The binder covers a long helical face of the exodeoxyribonuclease 7 small subunit from the Bacteroidota/Chlorobiota group. Leucine, alanine, methionine and phenylalanine make much of this surface nonpolar, with charged residues, mostly acidic, among them.

Target sequence: MAKTKDEAPKSLEEQLKRLEEIATLLDRGDAPIDQQLQLFEEGMALAAGCRAFLEQAELKVQTLSGENSVIP

The starting design is a 75-residue minibinder that meets this face with two helices.

Starting sequence: MSRSDDDRRALEALRIAIEDAILGFLRRAGRFLDGLLDKYGDPDPELAELLTRMARYAERMFRIVRRAEDRDRDR

This is the structural model for those sequences.
């Protein structure tokens, strides 16, 4: 839904920066508890997304190595 | 010399950066959860269950990333 206007801003580099920012914010503990729980959930989603991105990139590198070219 | 070697090296650098960022976050998220449990020593059951699920998910991710590091180091 909110993805249609942003095709590049959520690049991996921005996601990693946000993940580090969230980690710092949680470490400081300055935000209200509701915000800290939201930051935690956002960070977990970012971590999962970055991990998924890495898995897809590894698959693409393996495929480009000529291991298996299944598309007719 | 080889394009394939350059791609693999770039992917490895990317993996290290991503895994390092994830581990750094997971460590701080764990301290955050630990601090919540300490501060709210006996939270209501719904909050306690939520915190437990978050901790399990973070620990599972942490274990997955640590196993990948062990493989890279000696594989």
């Amino acid at each position: 839904m909110a993805k249609t206007k942003d095709e590049a801003p959520k690049s991996l580099e921005e996601q990693l920066k946000r993940l580090e920012e969230i980690a710092t914010l949680l470490d400081r503990g300055d935000a209200p508890i509701d915000q800290q729980l939201q930051l935690f959930e956002e960070g977990m989603a970012l971590a999962a997304g970055c991990r998924a991105f890495l898995e897809q990139a590894e698959l693409k590198v393996q495929t480009l190595s000529g291991e298996n070219s299944v598309i007719p | 010399m080889s394009r394939s070697d350059d791609d693999r090296r770039a992917l490895e650098a990317l993996r290290i950066a991503i895994e390092d960022a994830i581990l750094g976050f997971l460590r701080r998220a764990g301290r955050f959860l630990d601090g919540l449990l300490d501060k709210y020593g006996d939270p209501d059951p719904e909050l306690a269950e939520l915190l437990t699920r978050m901790a399990r998910y973070a620990e599972r991710m942490f274990r997955i990333v640590r196993r990948a590091e062990d493989r890279d180091r000696d594989r």

All structures, and all verdicts on whether a mutation strengthens, weakens or maintains binding, are computed rather than measured. Each step mutates the running best binder and is compared with it.

## Step 1: Position 18

Ile18Trp sharply decreases predicted affinity. Ile18, on the binder's first helix, sits among target Leu12, Leu16, Cys50 and Leu54. The variant cannot be placed reliably, which suggests that an indole ring is too bulky for this site.

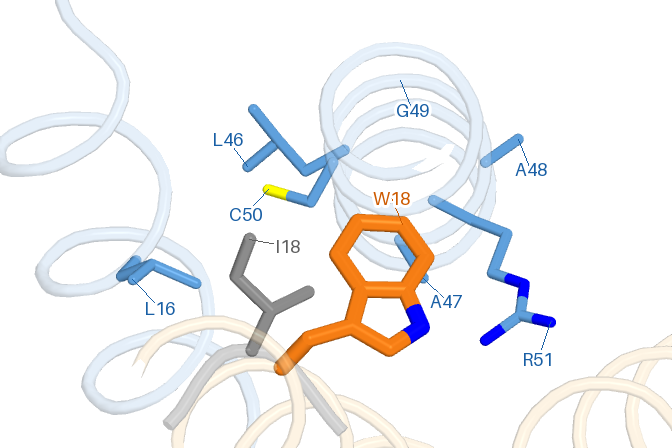
Ile18Trp, overlaid on the earlier pose near target Leu16 and Cys50, with the old side chain gray, the new one orange and target residues blue. Dashes in these pictures mark polar contacts in a single prediction; the discussion ignores those that don't recur across predictions.

## Step 2: Positions 25 and 51

Phe25Ala with Leu51Ile gives a far poorer predicted binder, with no dependable pose. Binder Phe25 spans target Leu19, Ile22, Ala23, Gly43 and Met44, whereas binder Leu51, on the second helix, makes no lasting contact. Removing the ring is the likelier cause, although the mutations are not tested separately.

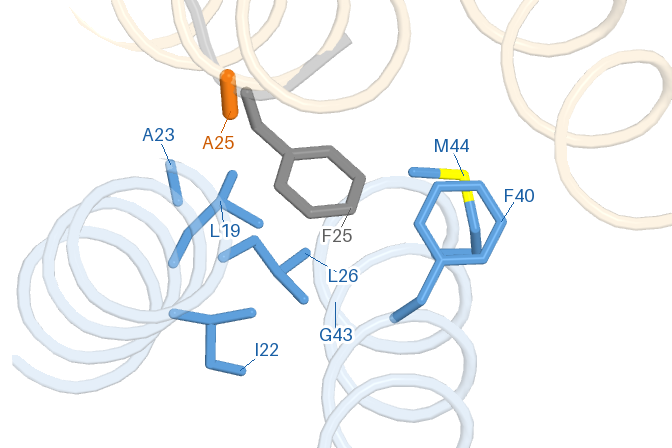
Phe25Ala among target Leu19, Ala23, Gly43 and Met44.

## Step 3: Positions 14 and 29

With Leu14Ile and Ala29Tyr, predicted affinity decreases steeply. Binder Leu14 rests on target Leu12, and binder Ala29 on target Phe40; the variant's placement is uncertain. Tyrosine may crowd the target's ring, though the altered branching at position 14 could also contribute.

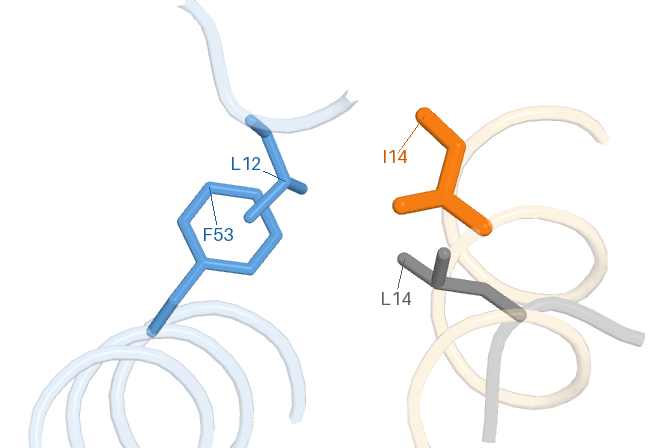
Leu14Ile beside target Leu12 and Phe53.

## Step 4: Position 29

Ala29Val leaves predicted affinity about the same and is not kept. Valine touches target Phe40 as alanine does, while contacts elsewhere are both gained and lost. The site apparently accepts a little extra bulk without rewarding it.

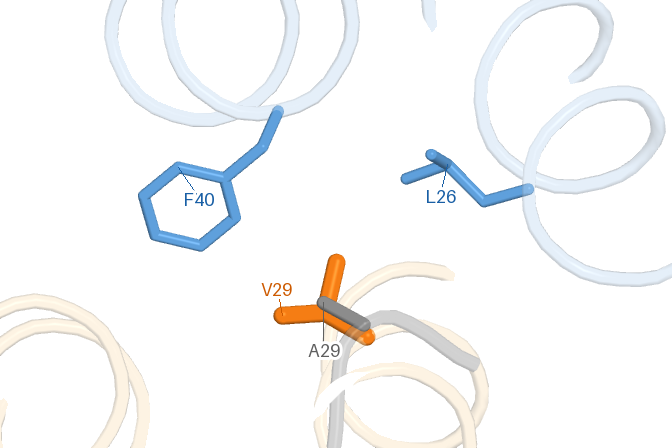
Ala29Val near target Leu26 and Phe40.

## Step 5: Positions 7 and 35

Asp7Leu and Gly35Arg yield a better predicted binder, which becomes the running best. Neither original residue engages the target steadily, nor does the new leucine. The arginine, however, forms a salt bridge with target Asp27 and a hydrogen bond to its backbone. This pairing plausibly helps, as might replacing a flexible glycine within a helix.

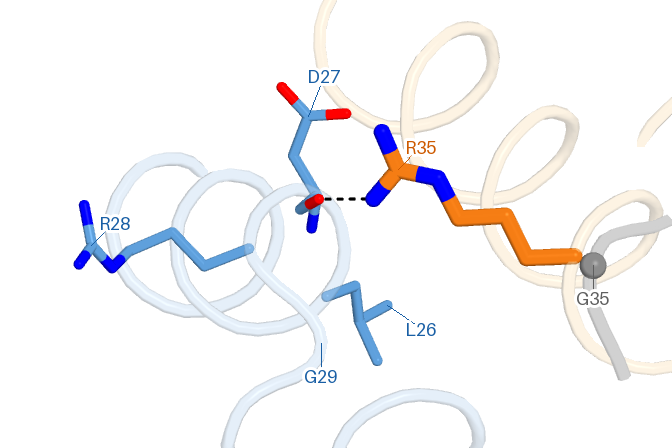
Gly35Arg near target Leu26 and Asp27.

## Step 6: Positions 28 and 54

Predicted affinity decreases with Arg28Asp and Met54Val. Binder Arg28 lies against target Ala23 and Asp27 and hydrogen-bonds to target Thr24, while binder Met54 covers target Leu37 and Phe40. The variant has no trustworthy pose. Aspartate may be repelled by the acidic surroundings, and valine may suit the second helix less well.

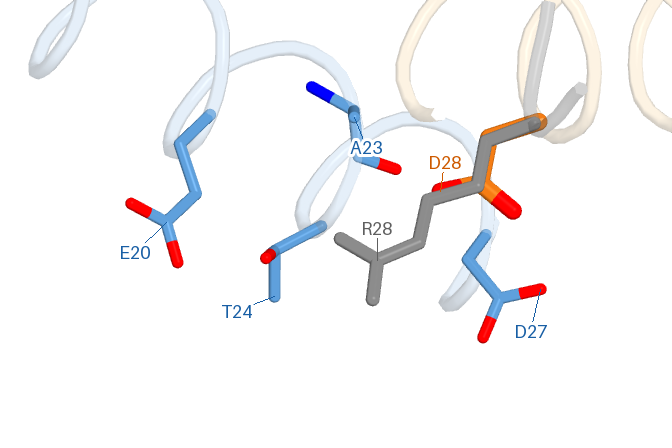
Arg28Asp near target Glu20, Thr24 and Asp27.

## Step 7: Positions 28 and 60

Arg28Lys with Arg60Leu makes little difference to predicted affinity, so the running best stands. Lysine loses the hydrogen bond to target Thr24 but preserves the positive charge and the contact with target Ala23 and Asp27. Binder position 60 has no stable target contact in either form.

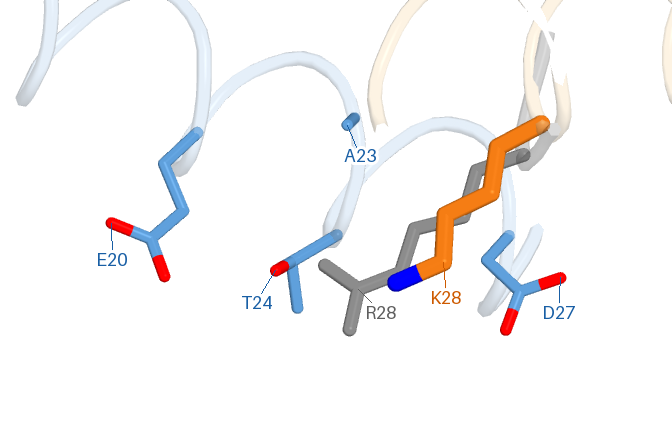
Arg28Lys beside target Ala23, Thr24 and Asp27.

## Step 8: Positions 25 and 61

Combining Phe25Leu and Met61Ala produces a much poorer predicted binder. Both shrink interface side chains: the ring lying across target Leu19, Ala23 and Gly43, and the methionine touching target Ala48. No reliable complex emerges. Leucine may be unable to replace a broad aromatic surface, but the lost methionine could matter too.

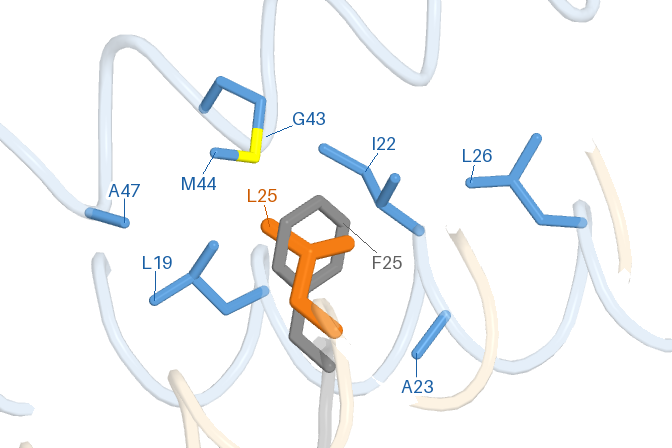
Phe25Leu among target Leu19, Ala23 and Met44.

## Step 9: Position 32

Phe32Trp increases predicted affinity and is carried forward. Tryptophan retains the contacts with target Leu26, Gln36, Leu37 and Phe40 and adds a hydrogen bond to that glutamine. Binder Met61 also picks up target Met44. A larger ring bearing an NH donor appears well matched to a nonpolar patch with a polar rim.

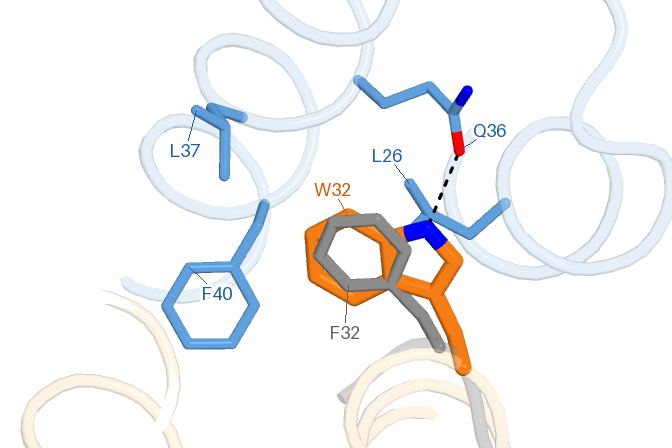
Phe32Trp among target Leu26, Gln36, Leu37 and Phe40.

## Step 10: Positions 25 and 29

Phe25Pro and Ala29Gly bring a large decrease in predicted affinity. They remove the ring covering target Leu19, Ala23, Gly43 and Met44 and the methyl against target Phe40, and the pose becomes uncertain. Proline and glycine both tend to destabilize helices, so the first helix itself may suffer.

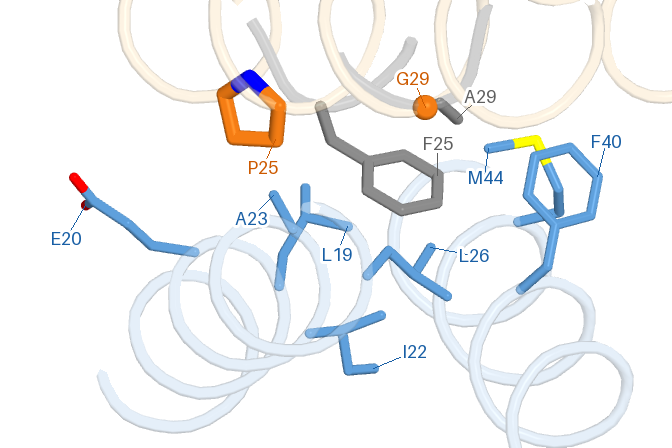
Phe25Pro and Ala29Gly near target Leu19, Ala23 and Phe40.

## Step 11: Positions 19 and 21

The variant with Glu19Tyr and Ala21Arg is a better predicted binder and takes over as the running best. Tyrosine settles against target Leu54, which glutamate only grazes, and arginine makes fuller contact with target Leu16 than alanine does. Either may help by covering an exposed leucine.

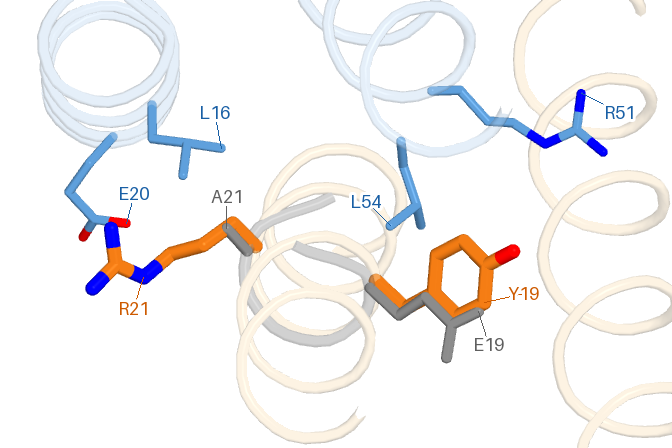
Glu19Tyr and Ala21Arg with target Leu16, Glu20, Arg51 and Leu54.

## Step 12: Positions 15 and 25

Arg15Tyr with Phe25Glu greatly decreases predicted affinity. Binder Arg15 originally leans on target Leu54, but the variant is too uncertain in position to assign new contacts. The probable problem is a carboxylate facing the nonpolar patch around target Leu19 and Ala23, where burying a charge is costly.

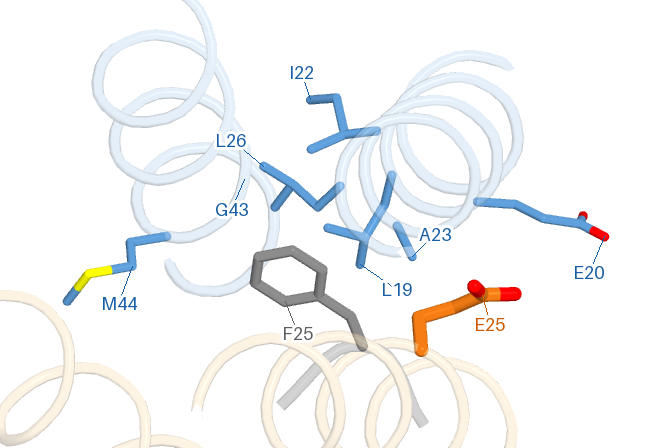
Phe25Glu near target Leu19, Glu20 and Ala23.

## Step 13: Positions 15 and 28

Predicted affinity holds roughly steady with Arg15Lys and Arg28Lys, and neither is retained. Binder Lys15 stays on target Leu54 and adds a salt bridge to target Glu58. Binder Lys28 gives up salt bridges to target Glu20 and Asp27 and the hydrogen bond to target Thr24. Gains and losses, here and elsewhere, may cancel.

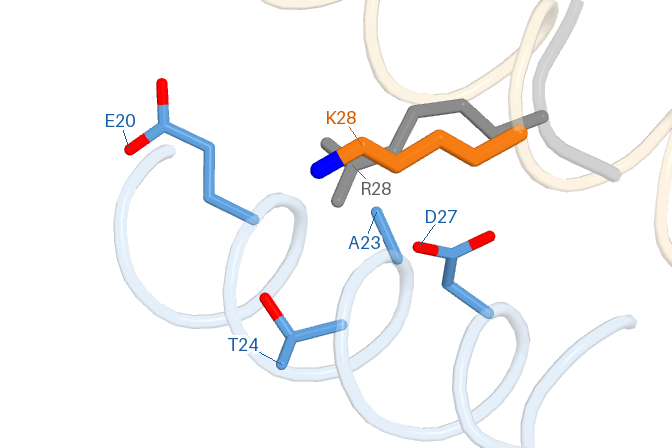
Arg28Lys with target Glu20, Thr24 and Asp27.

## Step 14: Positions 22 and 57

Ile22Leu and Tyr57Asp give a comparable predicted binder, leaving the running best in place. Leucine keeps the contact with target Ala47 and also reaches target Arg51, while aspartate nearly loses tyrosine's contact with target Met44. That contact is either dispensable or compensated for.

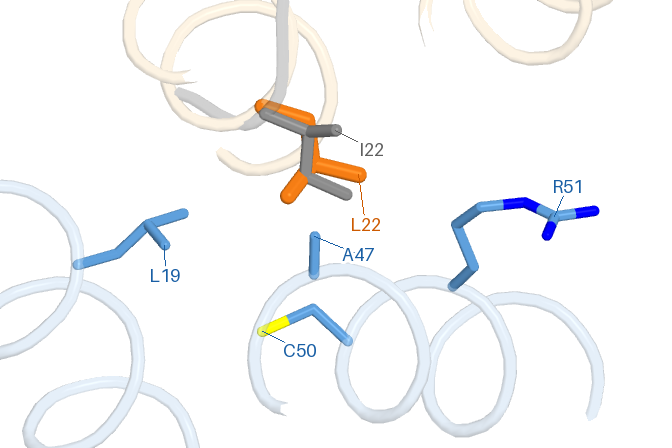
Ile22Leu beside target Ala47 and Arg51.

## Step 15: Positions 15 and 18

With Arg15Gln and Ile18Thr, predicted affinity increases, and both are kept. Glutamine remains against target Leu54 and hydrogen-bonds to target Glu58. The smaller threonine also keeps target Leu54, exchanging target Leu12 and Cys50 for Leu16. Nearby, binder Arg21 gains salt bridges to target Glu13 and Glu20 as binder Arg28 loses the latter. The benefit may therefore reflect a wider adjustment of the interface.

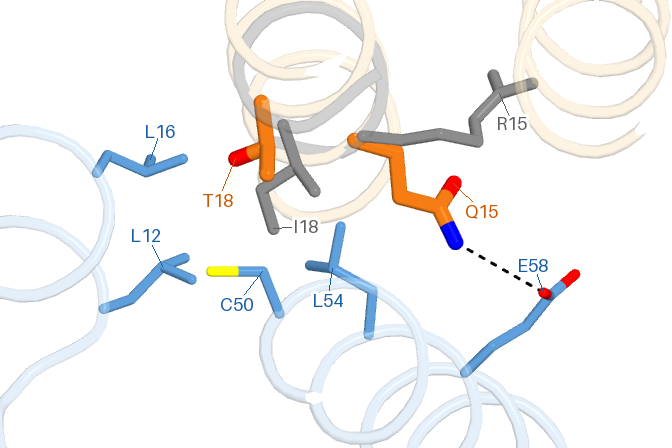
Arg15Gln and Ile18Thr near target Leu16, Leu54 and Glu58.

## Step 16: Positions 33 and 65

Leu33Ala with Val65Phe makes a poorer predicted binder. Phenylalanine reaches target Ala47 and Arg51, where valine merely brushes the arginine. However, alanine loses leucine's contact with target Phe40, and binder Gln15 loses its hydrogen bond. These losses seem to outweigh the added packing.

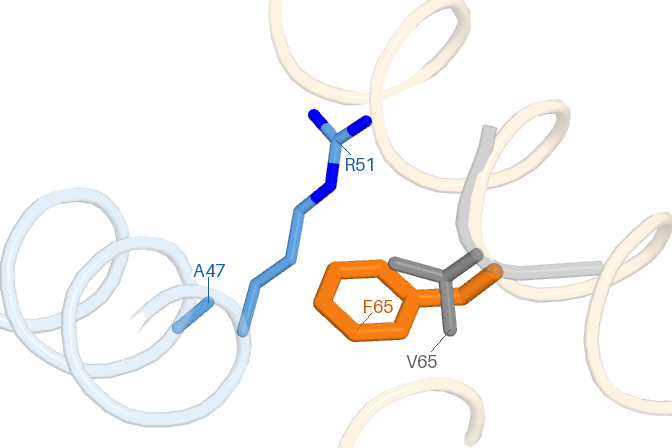
Val65Phe beside target Ala47 and Arg51.

## Step 17: Positions 28 and 61

Arg28His and Met61Phe together decrease predicted affinity severely. Histidine still touches target Ala23 but lacks arginine's polar links to target Thr24 and Asp27. Phenylalanine meets target Arg51 instead of Met44, Ala47 and Ala48, and binder Ala58 parts from target Phe40 and Met44. Since lysine at position 28 is tolerated without those polar links, disturbed packing of the second helix may be the larger factor.

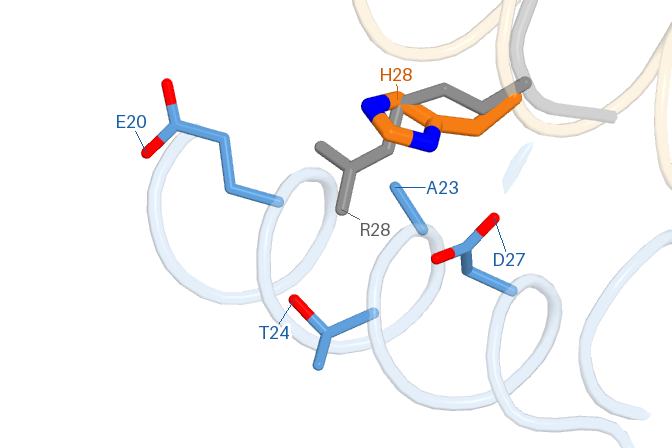
Arg28His near target Ala23, Thr24 and Asp27.

## Step 18: Positions 38 and 54

Asp38Arg with Met54His leaves predicted affinity essentially unchanged and is not adopted. Binder position 38 makes no consistent target contact with either charge. Histidine keeps methionine's contact with target Phe40 but not Leu37, apparently at little cost.

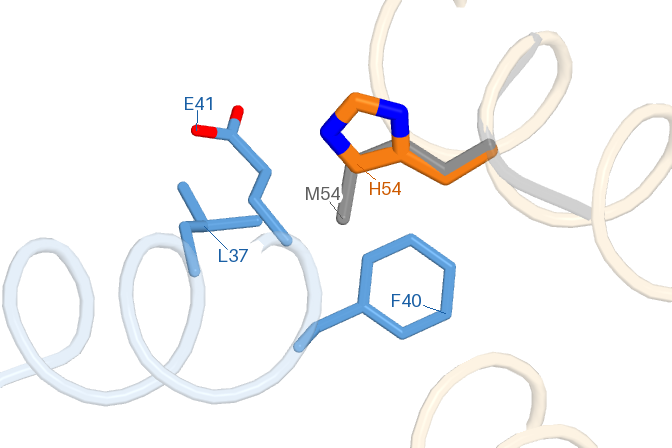
Met54His near target Leu37, Phe40 and Glu41.

## Step 19: Positions 1 and 54

Met1Pro with Met54His is about as good a predicted binder as the running best, which remains in place. The binder's first residue lies in a loop and engages the target in neither form. Histidine again touches only target Phe40, suggesting that contact with target Leu37 is optional for this position.

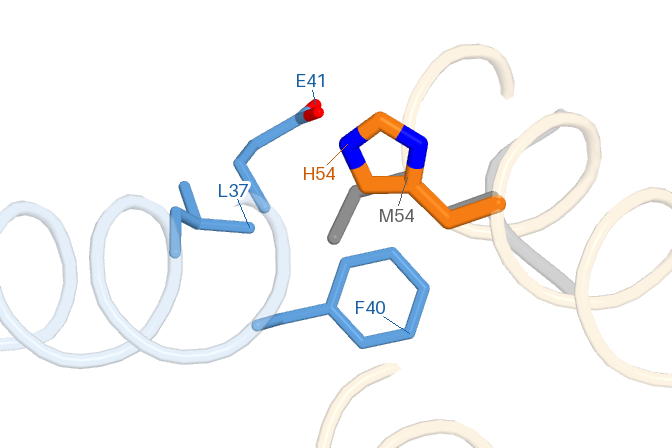
Met54His with target Leu37, Phe40 and Glu41.

## The resulting design

The best design, from step 15, is a far better predicted binder than the start and has a confidently modelled interface. It carries Asp7Leu, Arg15Gln, Ile18Thr, Glu19Tyr, Ala21Arg, Phe32Trp and Gly35Arg.

Final sequence: MSRSDDLRRALEALQIATYDRILGFLRRAGRWLDRLLDKYGDPDPELAELLTRMARYAERMFRIVRRAEDRDRDR

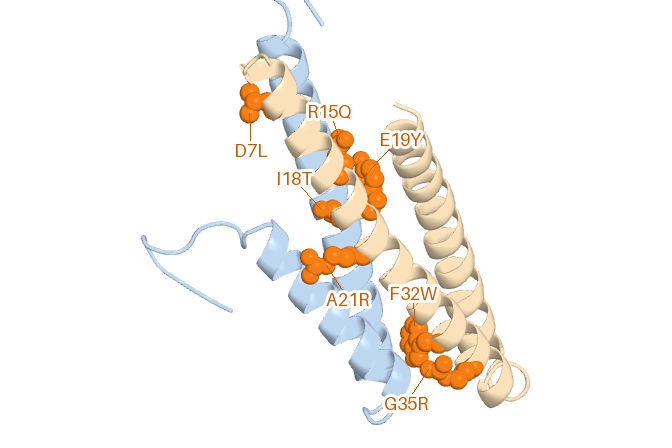
The final complex, with the target pale blue, the binder pale orange and side chains that differ from the start as orange spheres.

## What the target wants

The predictions favor a nonpolar core on the binder's first helix, with phenylalanine at 25, a small residue at 29 and tryptophan at 32, the only gain traced to a single mutation. Binder Leu33 and Met61 appear worth preserving to cover target Phe40 and Met44.

Around this core, they favor arginine at binder position 21 and arginine or lysine at 28, facing target Glu13, Glu20 and Asp27. Binder Gln15, Thr18 and Tyr19 suit the surroundings of target Leu54 and Glu58. Binder Arg35 accompanies a gain, although its salt bridge is absent from the final model.

The predictions argue against tryptophan at binder position 18. On the evidence of paired mutations, they also disfavor every tested replacement of Phe25, tyrosine or glycine at 29, aspartate or histidine at 28, and alanine or phenylalanine at 61.